# Nanobody replacements against a DUF6455 family protein

The target is a DUF6455 family protein from Rhodobacterales.

Target sequence: MSSNILHLGDPVTHFWMTRAVARIMGVNLSDAMAEGALSAKAYSDMVTTCRKCPLVAECQHWLATEAVPQNAAFEGCPNRCTLERLQ

Starting nanobody, numbered sequentially along the chain: EVQLVESGGGLVQPGGSLRLSCAASDYSLSNYIIGWYRQAPGKGREFVAAIDSDGLTLYADSVKGRFTISRDNSKNTVYLQMNSLRAEDTAVYYCAALSELRGKDPYWGQGTQVTVSS

Predicted starting complex, target first:
Amino acid sequence: MSSNILHLGDPVTHFWMTRAVARIMGVNLSDAMAEGALSAKAYSDMVTTCRKCPLVAECQHWLATEAVPQNAAFEGCPNRCTLERLQ
Amino acid sequence: EVQLVESGGGLVQPGGSLRLSCAASDYSLSNYIIGWYRQAPGKGREFVAAIDSDGLTLYADSVKGRFTISRDNSKNTVYLQMNSLRAEDTAVYYCAALSELRGKDPYWGQGTQVTVSS
């Protein structure tokens, strides 16, 4: 059993992944926080949620090769609903 | 080839403060997420704090309220202000730079020692 199953994913990697998925959907998380649409706690929770995701490799592949600007998150993204609210 | 250089470590008494710096000389950090990690002897690497290219921050629960990460793009430097230091903060502190464009294969610094002892 890999250590990733027993521990949360790397925070910096998932910090990036959360923001990368948001950008594909046209959501700037920094702007959302500045406008009051996203609290610091909610943002931290999104990163933790991303760190628990079982589809990391698939998401990274999608971000690197298949993603184009659009209104939809990676299929299976656990932050999808939150990101859709911020669109 | 460009390396990250940490500085600002040292010996400090409990309750004291230090400011760590993470700088690069040959490339701009403006499009990088900068993270601080620390490693105490005999322990695994632990995330401390991160700041993205837009200034959005993330902190480990163990340091929230005591440490502040910031960046100054004009000086191509990221800072970690560490206040109310405790013995358990003793570690080698590493900065890492993750490209916002690629999201993998971070650059790592060599580390700076922080020792909190009376």
């Amino acid at each position: 059993m890999s250590s990733n199953i027993l521990h949360l994913g790397d925070p910096v990697t998932h910090f990036w992944m959360t923001r990368a998925v948001a950008r594909i959907m046209g959501v700037n998380l920094s702007d959302a926080m500045a406008e009051g649409a996203l609290s610091a706690k909610a943002y931290s929770d999104m990163v933790t949620t991303c760190r628990k995701c079982p589809l990391v490799a698939e998401c990274q592949h999608w971000l690197a090769t298949e993603a184009v600007p659009q209104n939809a998150a990676f299929e299976g993204c656990p932050n999808r609903c939150t990101l859709e609210r911020l669109q | 080839e460009v390396q990250l250089v940490e500085s600002g470590g040292g010996l400090v008494q409990p309750g004291g403060s230090l400011r760590l710096s993470c700088a690069a000389s040959d490339y701009s950090l403006s499009n990088y997420i900068i993270g601080w990690y620390r490693q105490a002897p005999g322990k695994g690497r632990e995330f401390v704090a991160a700041i993205d290219s837009d200034g959005l921050t993330l902190y480990a629960d163990s340091v929230k309220g005591r440490f502040t990460i910031s960046r100054d793009n004009s000086k191509n430097t990221v800072y970690l202000q560490m206040n109310s230091l405790r013995a358990e903060d003793t570690a080698v502190y590493y900065c890492a730079a993750l490209s916002e464009l690629r999201g993998k294969d971070p650059y790592w610094g060599q580390g700076t020692q922080v020792t909190v002892s009376s």

All structures here are modeled, so every effect on binding is a prediction, not a measurement.

## Mutant 1

Q: How does Asp54Ser/Leu56Phe, in the binder's CDR2, compare with the starting baseline?

A: It is a poorer predicted binder and is dropped. Asp54 forms salt bridges with target Arg19 and Arg23, whereas serine offers hydrogen bonds to Arg19 and Ser30. Phe56 keeps leucine's contacts with target Met33 and Tyr43 but loses Phe15. Either the missing charge or the altered packing could be responsible.

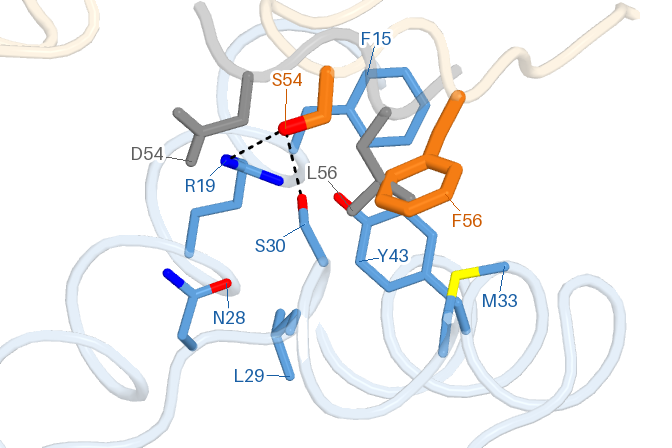
Asp54Ser/Leu56Phe near target Phe15, Arg19, Ser30, Met33 and Tyr43, with old side chains gray, new ones orange and target residues blue. Throughout, dashed lines are the polar contacts of just the one model drawn; the text goes by what most predictions agree on, which may be fewer bonds.

## Mutant 2

Q: What does Thr57Asn/Ser99Asn do?

A: It comes out ahead in the prediction and becomes the baseline. Thr57 only grazes the target, while Asn57 makes a backbone hydrogen bond with target Tyr43. In CDR3, Asn99 stays as marginal to target Trp16 as serine. Binder Leu56 gains contact with target Ser30, although Asp54 loses its bridge to Arg19. A better-seated CDR2 may explain the gain.

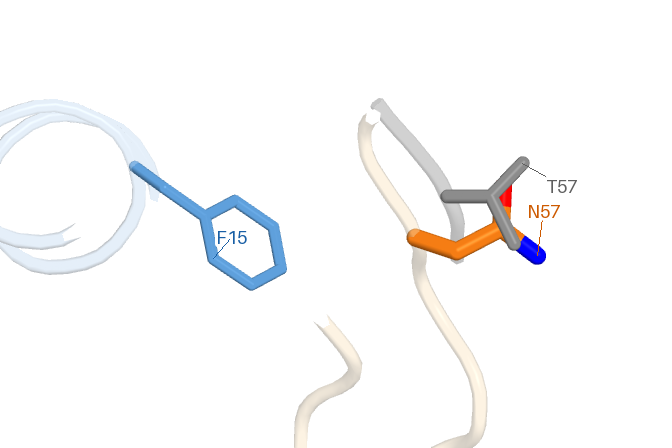
Thr57Asn beside target Phe15.

## Mutant 3

Q: How does Leu56Ser/Gly103Val fare?

A: It is predicted to be very harmful and is discarded. In the baseline, Leu56 lies against target Phe15, Leu29, Ser30 and Tyr43, and Gly103 skims target Trp16. The mutant cannot be placed reliably, so its contacts are unknown. Small, polar serine plausibly suits this largely hydrophobic patch poorly, but valine could also restrict a CDR3 shape that glycine allows.

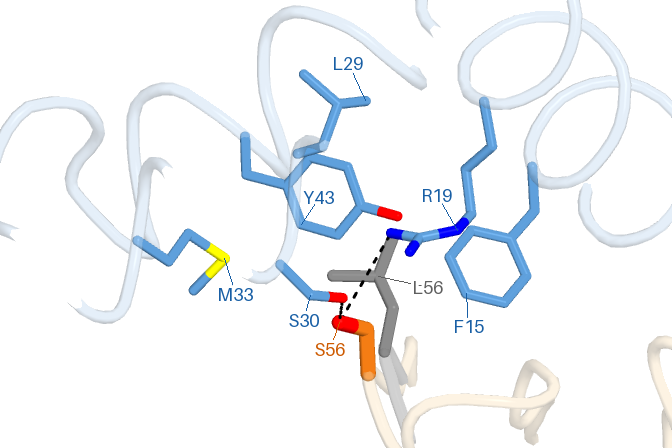
Leu56Ser among target Phe15, Leu29, Ser30, Met33 and Tyr43.

## Mutant 4

Q: What follows from Ile33Val/Asp52Ser/Arg102Tyr?

A: The set is predicted to be harmless but no real gain, so the baseline stays. Val33, in CDR1, preserves packing on target Phe15 and Trp16, and position 102 remains peripheral. Ser52 still touches target Phe15 and Arg19 but cannot form aspartate's salt bridge, and binder Asn57 loses its hydrogen bond. Binder Asp54 regains its own bridge to Arg19, which may compensate.

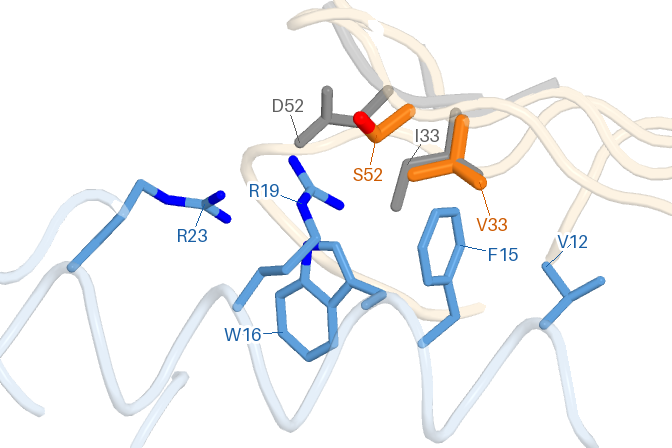
Ile33Val/Asp52Ser with target Val12, Phe15, Trp16, Arg19 and Arg23.

## Mutant 5

Q: Where does Leu56Ile/Lys104Pro stand against the baseline?

A: It is a better predicted binder, and both replacements are kept. Ile56 holds on to target Phe15 and Tyr43 while exchanging Leu29 and Ser30 for Ala40. Lys104 has no stable partner, but Pro104 rests on target Trp16, a common pairing of proline with an aromatic ring. The hydrogen bond to target Tyr43 passes from binder Asn57 to Asp52. Improved nonpolar fit at either replaced site could account for the result.

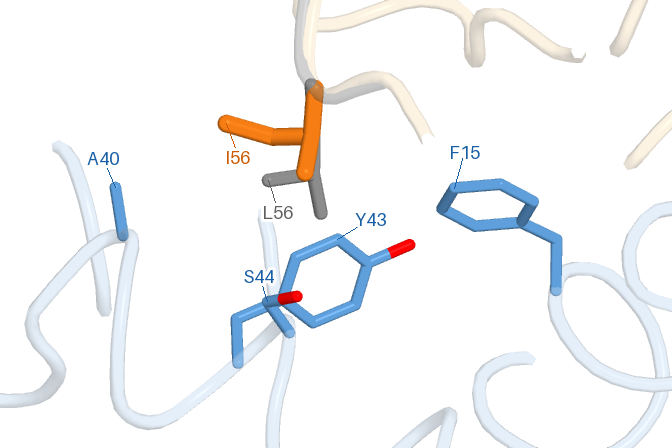
Leu56Ile near target Phe15, Ala40, Tyr43 and Ser44, with the old binder laid onto the new pose.

## Mutant 6

Q: What is the effect of Ile34Val/Leu98Met/Pro106Lys?

A: It is computed to be favorable and becomes the baseline. Flexible Met98 retains leucine's packing on target Val12 and Trp16 and also reaches Thr13. Where Pro106 makes no lasting contact, Lys106 pairs its charge with target Asp10 and lies against Val12. Position 34 hardly meets the target in either form. The CDR3 replacements look the likelier contributors, though neither is tested alone.

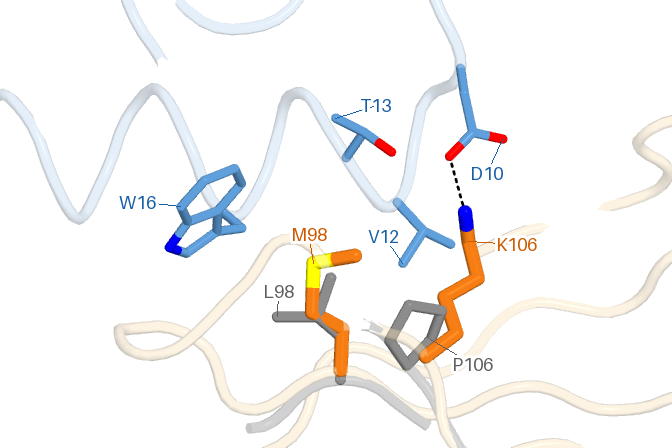
Leu98Met/Pro106Lys with target Asp10, Val12, Thr13 and Trp16.

## Mutant 7

Q: How does the design respond to Ala50Met/Asp54Trp?

A: It comes out far behind in the prediction, and the baseline holds. Ala50 touches only target Phe15, while methionine extends to Pro11 and Val12. Trp54 still meets target Ser30 but gives up aspartate's hydrogen bond there, its bridge to Arg19 and its contact with Met33. Binder Leu58 also leaves Phe15. Crowding at 50, lost polar pairing at 54, or both may outweigh the added packing.

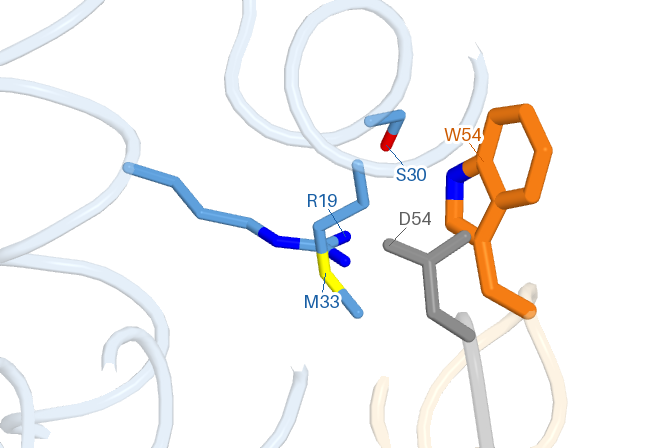
Asp54Trp beside target Arg19, Ser30 and Met33.

## Mutant 8

Q: What happens with Asp52Trp/Arg102Ile/Lys106Ser?

A: This is a far poorer predicted binder and is set aside. No dependable binding arrangement emerges, so only the old contacts offer clues. The replacements remove the charges that pair binder Asp52 with target Arg19 and binder Lys106 with target Asp10, while Arg102 has little contact to lose. Tryptophan may also be too bulky for the space beside target Phe15 and Tyr43.

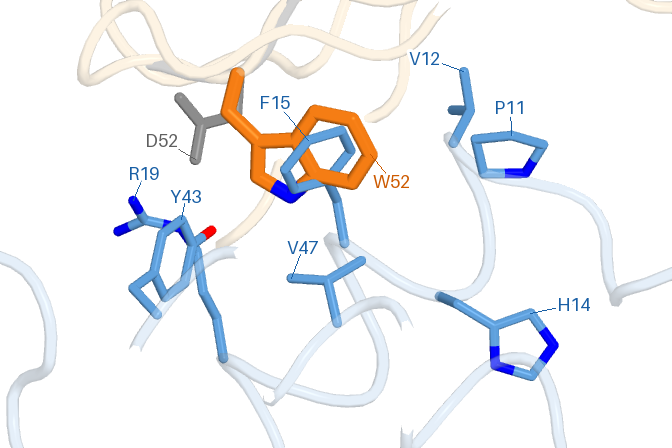
Asp52Trp near target Phe15, Arg19 and Tyr43, with the mutant laid onto the earlier design's pose.

## Mutant 9

Q: Does Ser53Trp/Leu101Val help, hurt or change little?

A: The pair is predicted to be harmful and is not kept. Trp53 leans on target Arg19, which serine scarcely reaches. Leu101 packs against target Arg19 and Arg23 and makes a backbone hydrogen bond with Trp16, whereas shorter valine merely brushes Trp16. Binder Glu100 picks up a backbone bond to Trp16 but separates from Arg19. Reduced reach along the target's arginines is one possible cause.

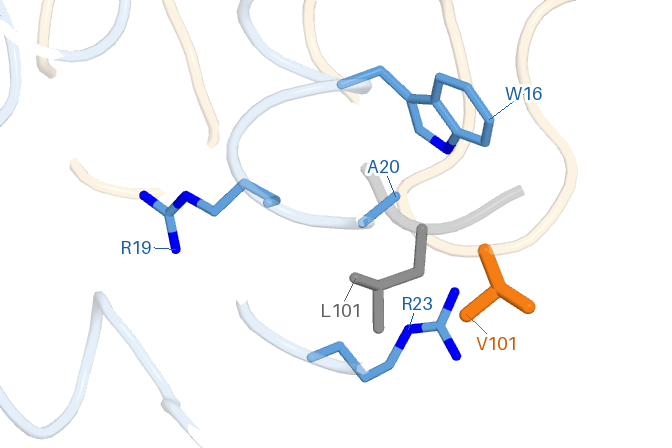
Leu101Val with target Trp16, Arg19, Ala20 and Arg23.

## Mutant 10

Q: What does Asp52Val/Leu58Ile bring?

A: It is computed to be strongly unfavorable, leaving the baseline in place. Ile58 contacts target Phe15 as leucine does. Val52 touches target Phe15 and Arg19 but forfeits the salt bridge to Arg19 and the hydrogen bond to Tyr43. Since serine is tolerated here in mutant 4, on an earlier baseline, the trouble may be a branched, nonpolar group beside polar partners more than lost charge alone. A cost from Ile58 cannot be excluded.

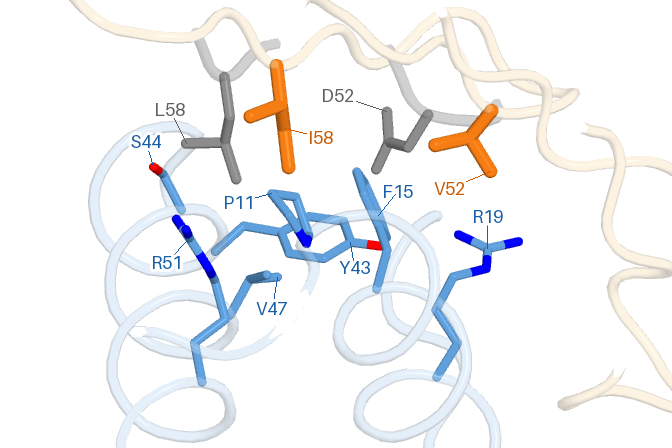
Asp52Val/Leu58Ile among target Pro11, Phe15, Arg19, Tyr43 and Val47.

## Mutant 11

Q: How does Ala50Met/Asn99Thr compare?

A: The prediction puts it far behind, so neither replacement is adopted. Thr99 adds a backbone hydrogen bond with target Trp16. Met50 again spreads from target Phe15 onto Pro11 and Val12, and, as in mutant 7, binder Asp52 loses its packing on target Tyr43. The recurrence with a different companion replacement suggests that a long side chain at 50 disturbs the neighboring fit.

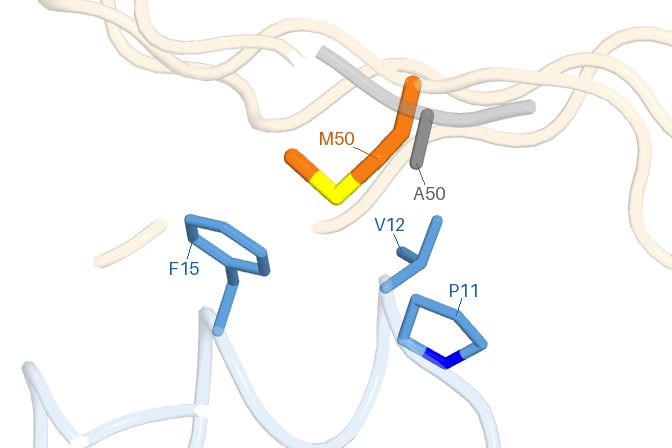
Ala50Met against target Pro11, Val12 and Phe15.

## Mutant 12

Q: What results from Ile33Phe/Gly103Tyr?

A: The result is a much poorer predicted binder, which is dropped. Phe33 keeps isoleucine's contacts with target Phe15 and Trp16 but trades Val12 for Arg19. Tyr103, despite its size, only skirts Trp16. Binder Ile56 and Lys106 lose their packing on target Phe15 and Val12, respectively. The ring at 33 may wedge the surfaces apart, though losing Gly103, as in mutant 3, is another candidate.

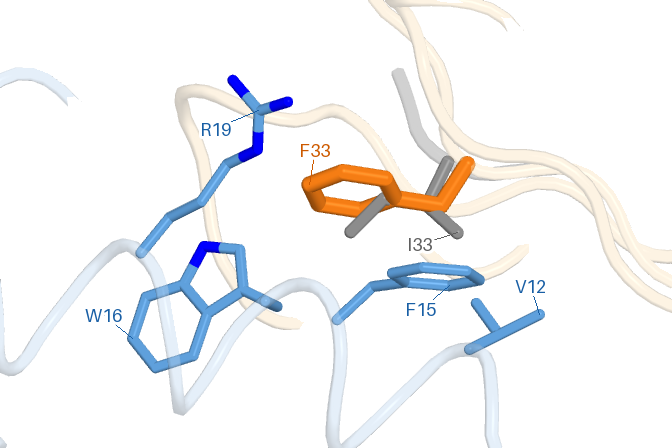
Ile33Phe with target Val12, Phe15, Trp16 and Arg19.

## Mutant 13

Q: How does Met98Gln/Pro104Tyr perform?

A: It is predicted to be very harmful, and the baseline is unchanged. Polar Gln98 retains target Val12 but loses methionine's contacts with Thr13 and Trp16. Tyr104 meets target Ala64 instead of Trp16, and binder Lys106 slips off Val12. Both replacements thus withdraw packing from the target's large indole ring, a plausible source of the penalty.

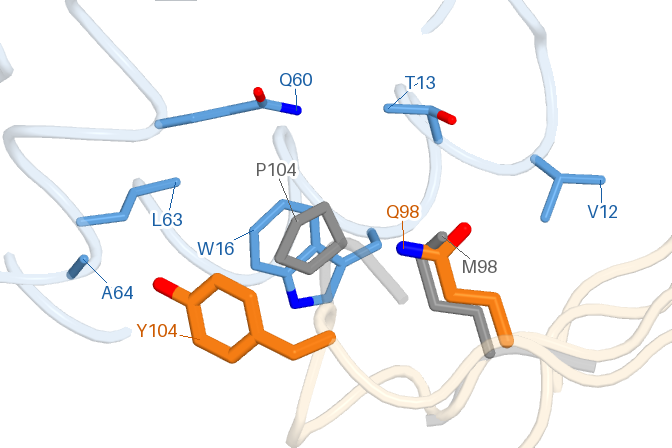
Met98Gln/Pro104Tyr near target Val12, Thr13, Trp16 and Ala64.

## Mutant 14

Q: What is the outcome of Asp52Glu/Ser53Glu/Leu101Glu?

A: The combination is computed to be unfavorable and is not carried forward. Glu52 reproduces aspartate's contacts, and Glu53 adds a salt bridge to target Arg19, but binder Glu100 loses its own. Glu101 keeps none of leucine's hold on target Trp16, Arg19 and Arg23. The clustered acids may compete for the same arginine while useful contact at 101 disappears.

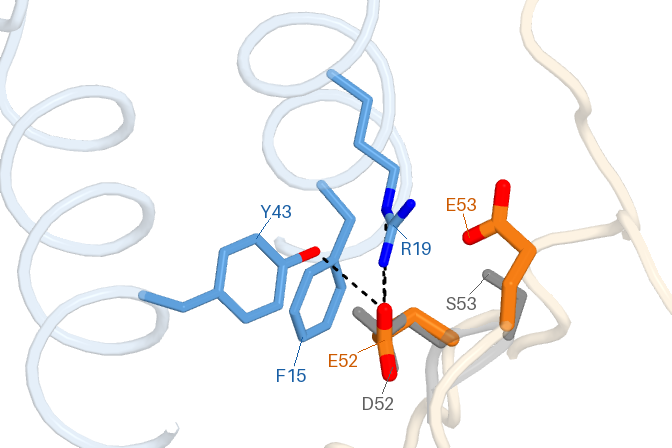
Asp52Glu/Ser53Glu beside target Phe15, Arg19 and Tyr43.

## Mutant 15

Q: Where does Ile33Ala/Leu101Arg land?

A: It comes out about level in the prediction, so the baseline remains. Ala33 keeps target Phe15 but no longer reaches Val12 or Trp16. Arg101 packs against target Arg23 despite their like charges, giving up leucine's other contacts. Binder Glu100 gains a backbone hydrogen bond with Arg23, but the contacts do not fully explain why the losses cost so little.

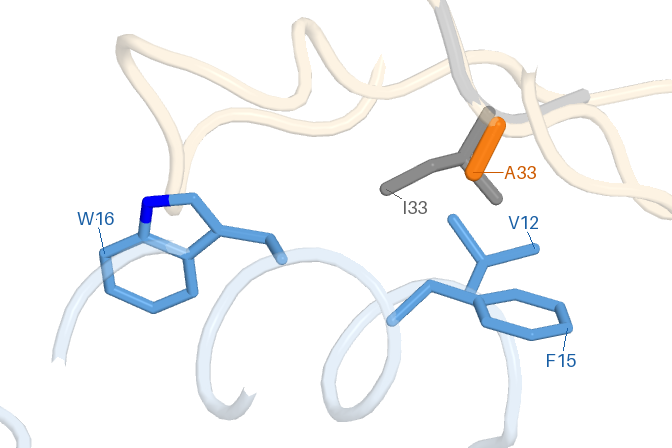
Ile33Ala with target Val12, Phe15 and Trp16.

## Mutant 16

Q: How does Ile33Thr/Glu100Ser turn out?

A: It is computed to be roughly neutral and is not adopted. Thr33 maintains contact with target Val12 and Phe15 but not Trp16. Ser100 loses glutamate's packing and salt bridge with target Arg19. That bridge appears dispensable, perhaps because binder Asp52 and Asp54 already pair with the same arginine.

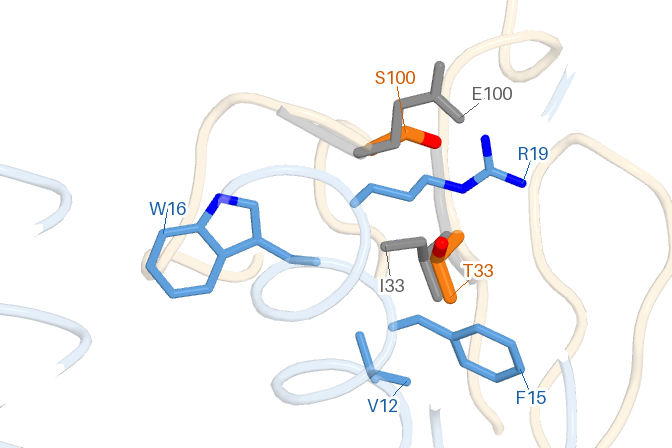
Ile33Thr/Glu100Ser near target Val12, Phe15, Trp16 and Arg19.

## What this target wants from a binder

The best design is mutant 6, a far better predicted binder than the start. It carries Ile34Val/Leu56Ile/Thr57Asn/Leu98Met/Ser99Asn/Lys104Pro/Pro106Lys.

Final sequence: EVQLVESGGGLVQPGGSLRLSCAASDYSLSNYIVGWYRQAPGKGREFVAAIDSDGINLYADSVKGRFTISRDNSKNTVYLQMNSLRAEDTAVYYCAAMNELRGPDKYWGQGTQVTVSS

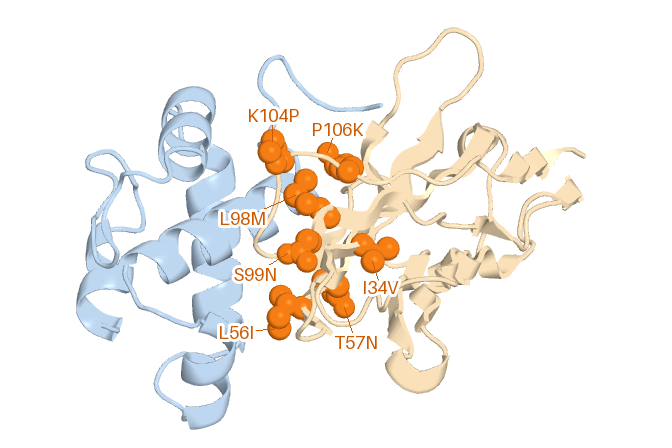
The final complex, with the target pale blue, the binder pale orange and side chains that differ from the start as orange spheres.

The predictions favor nonpolar cover for the target helix bearing Pro11, Val12, Phe15 and Trp16. Binder Ile33, Ala50, Ile56 and Leu58 surround Phe15, Met98 and Pro104 cover Trp16, and framework Phe47 meets Pro11. The preferred pattern is a small residue at 50, a small or medium one at 33, and aliphatic or methionine side chains at 56, 98 and 104.

Around that patch, they favor complementary polar groups. Binder Asp52 and Asp54 pair with target Arg19 and hydrogen-bond to Tyr43 and Ser30, respectively, while binder Lys106 and Tyr37 engage target Asp10. Position 101 seems to need a side chain that stays against target Arg23, as leucine and arginine do, whereas the charge at 100 looks optional.

The predictions disfavor designs with bulky replacements at 33, 50 or 54, hydrophobic residues at 52, serine or phenylalanine at 56, extra acids crowding target Arg19, or loss of Gly103. Because every mutant combines replacements, each of these single-position preferences remains an inference.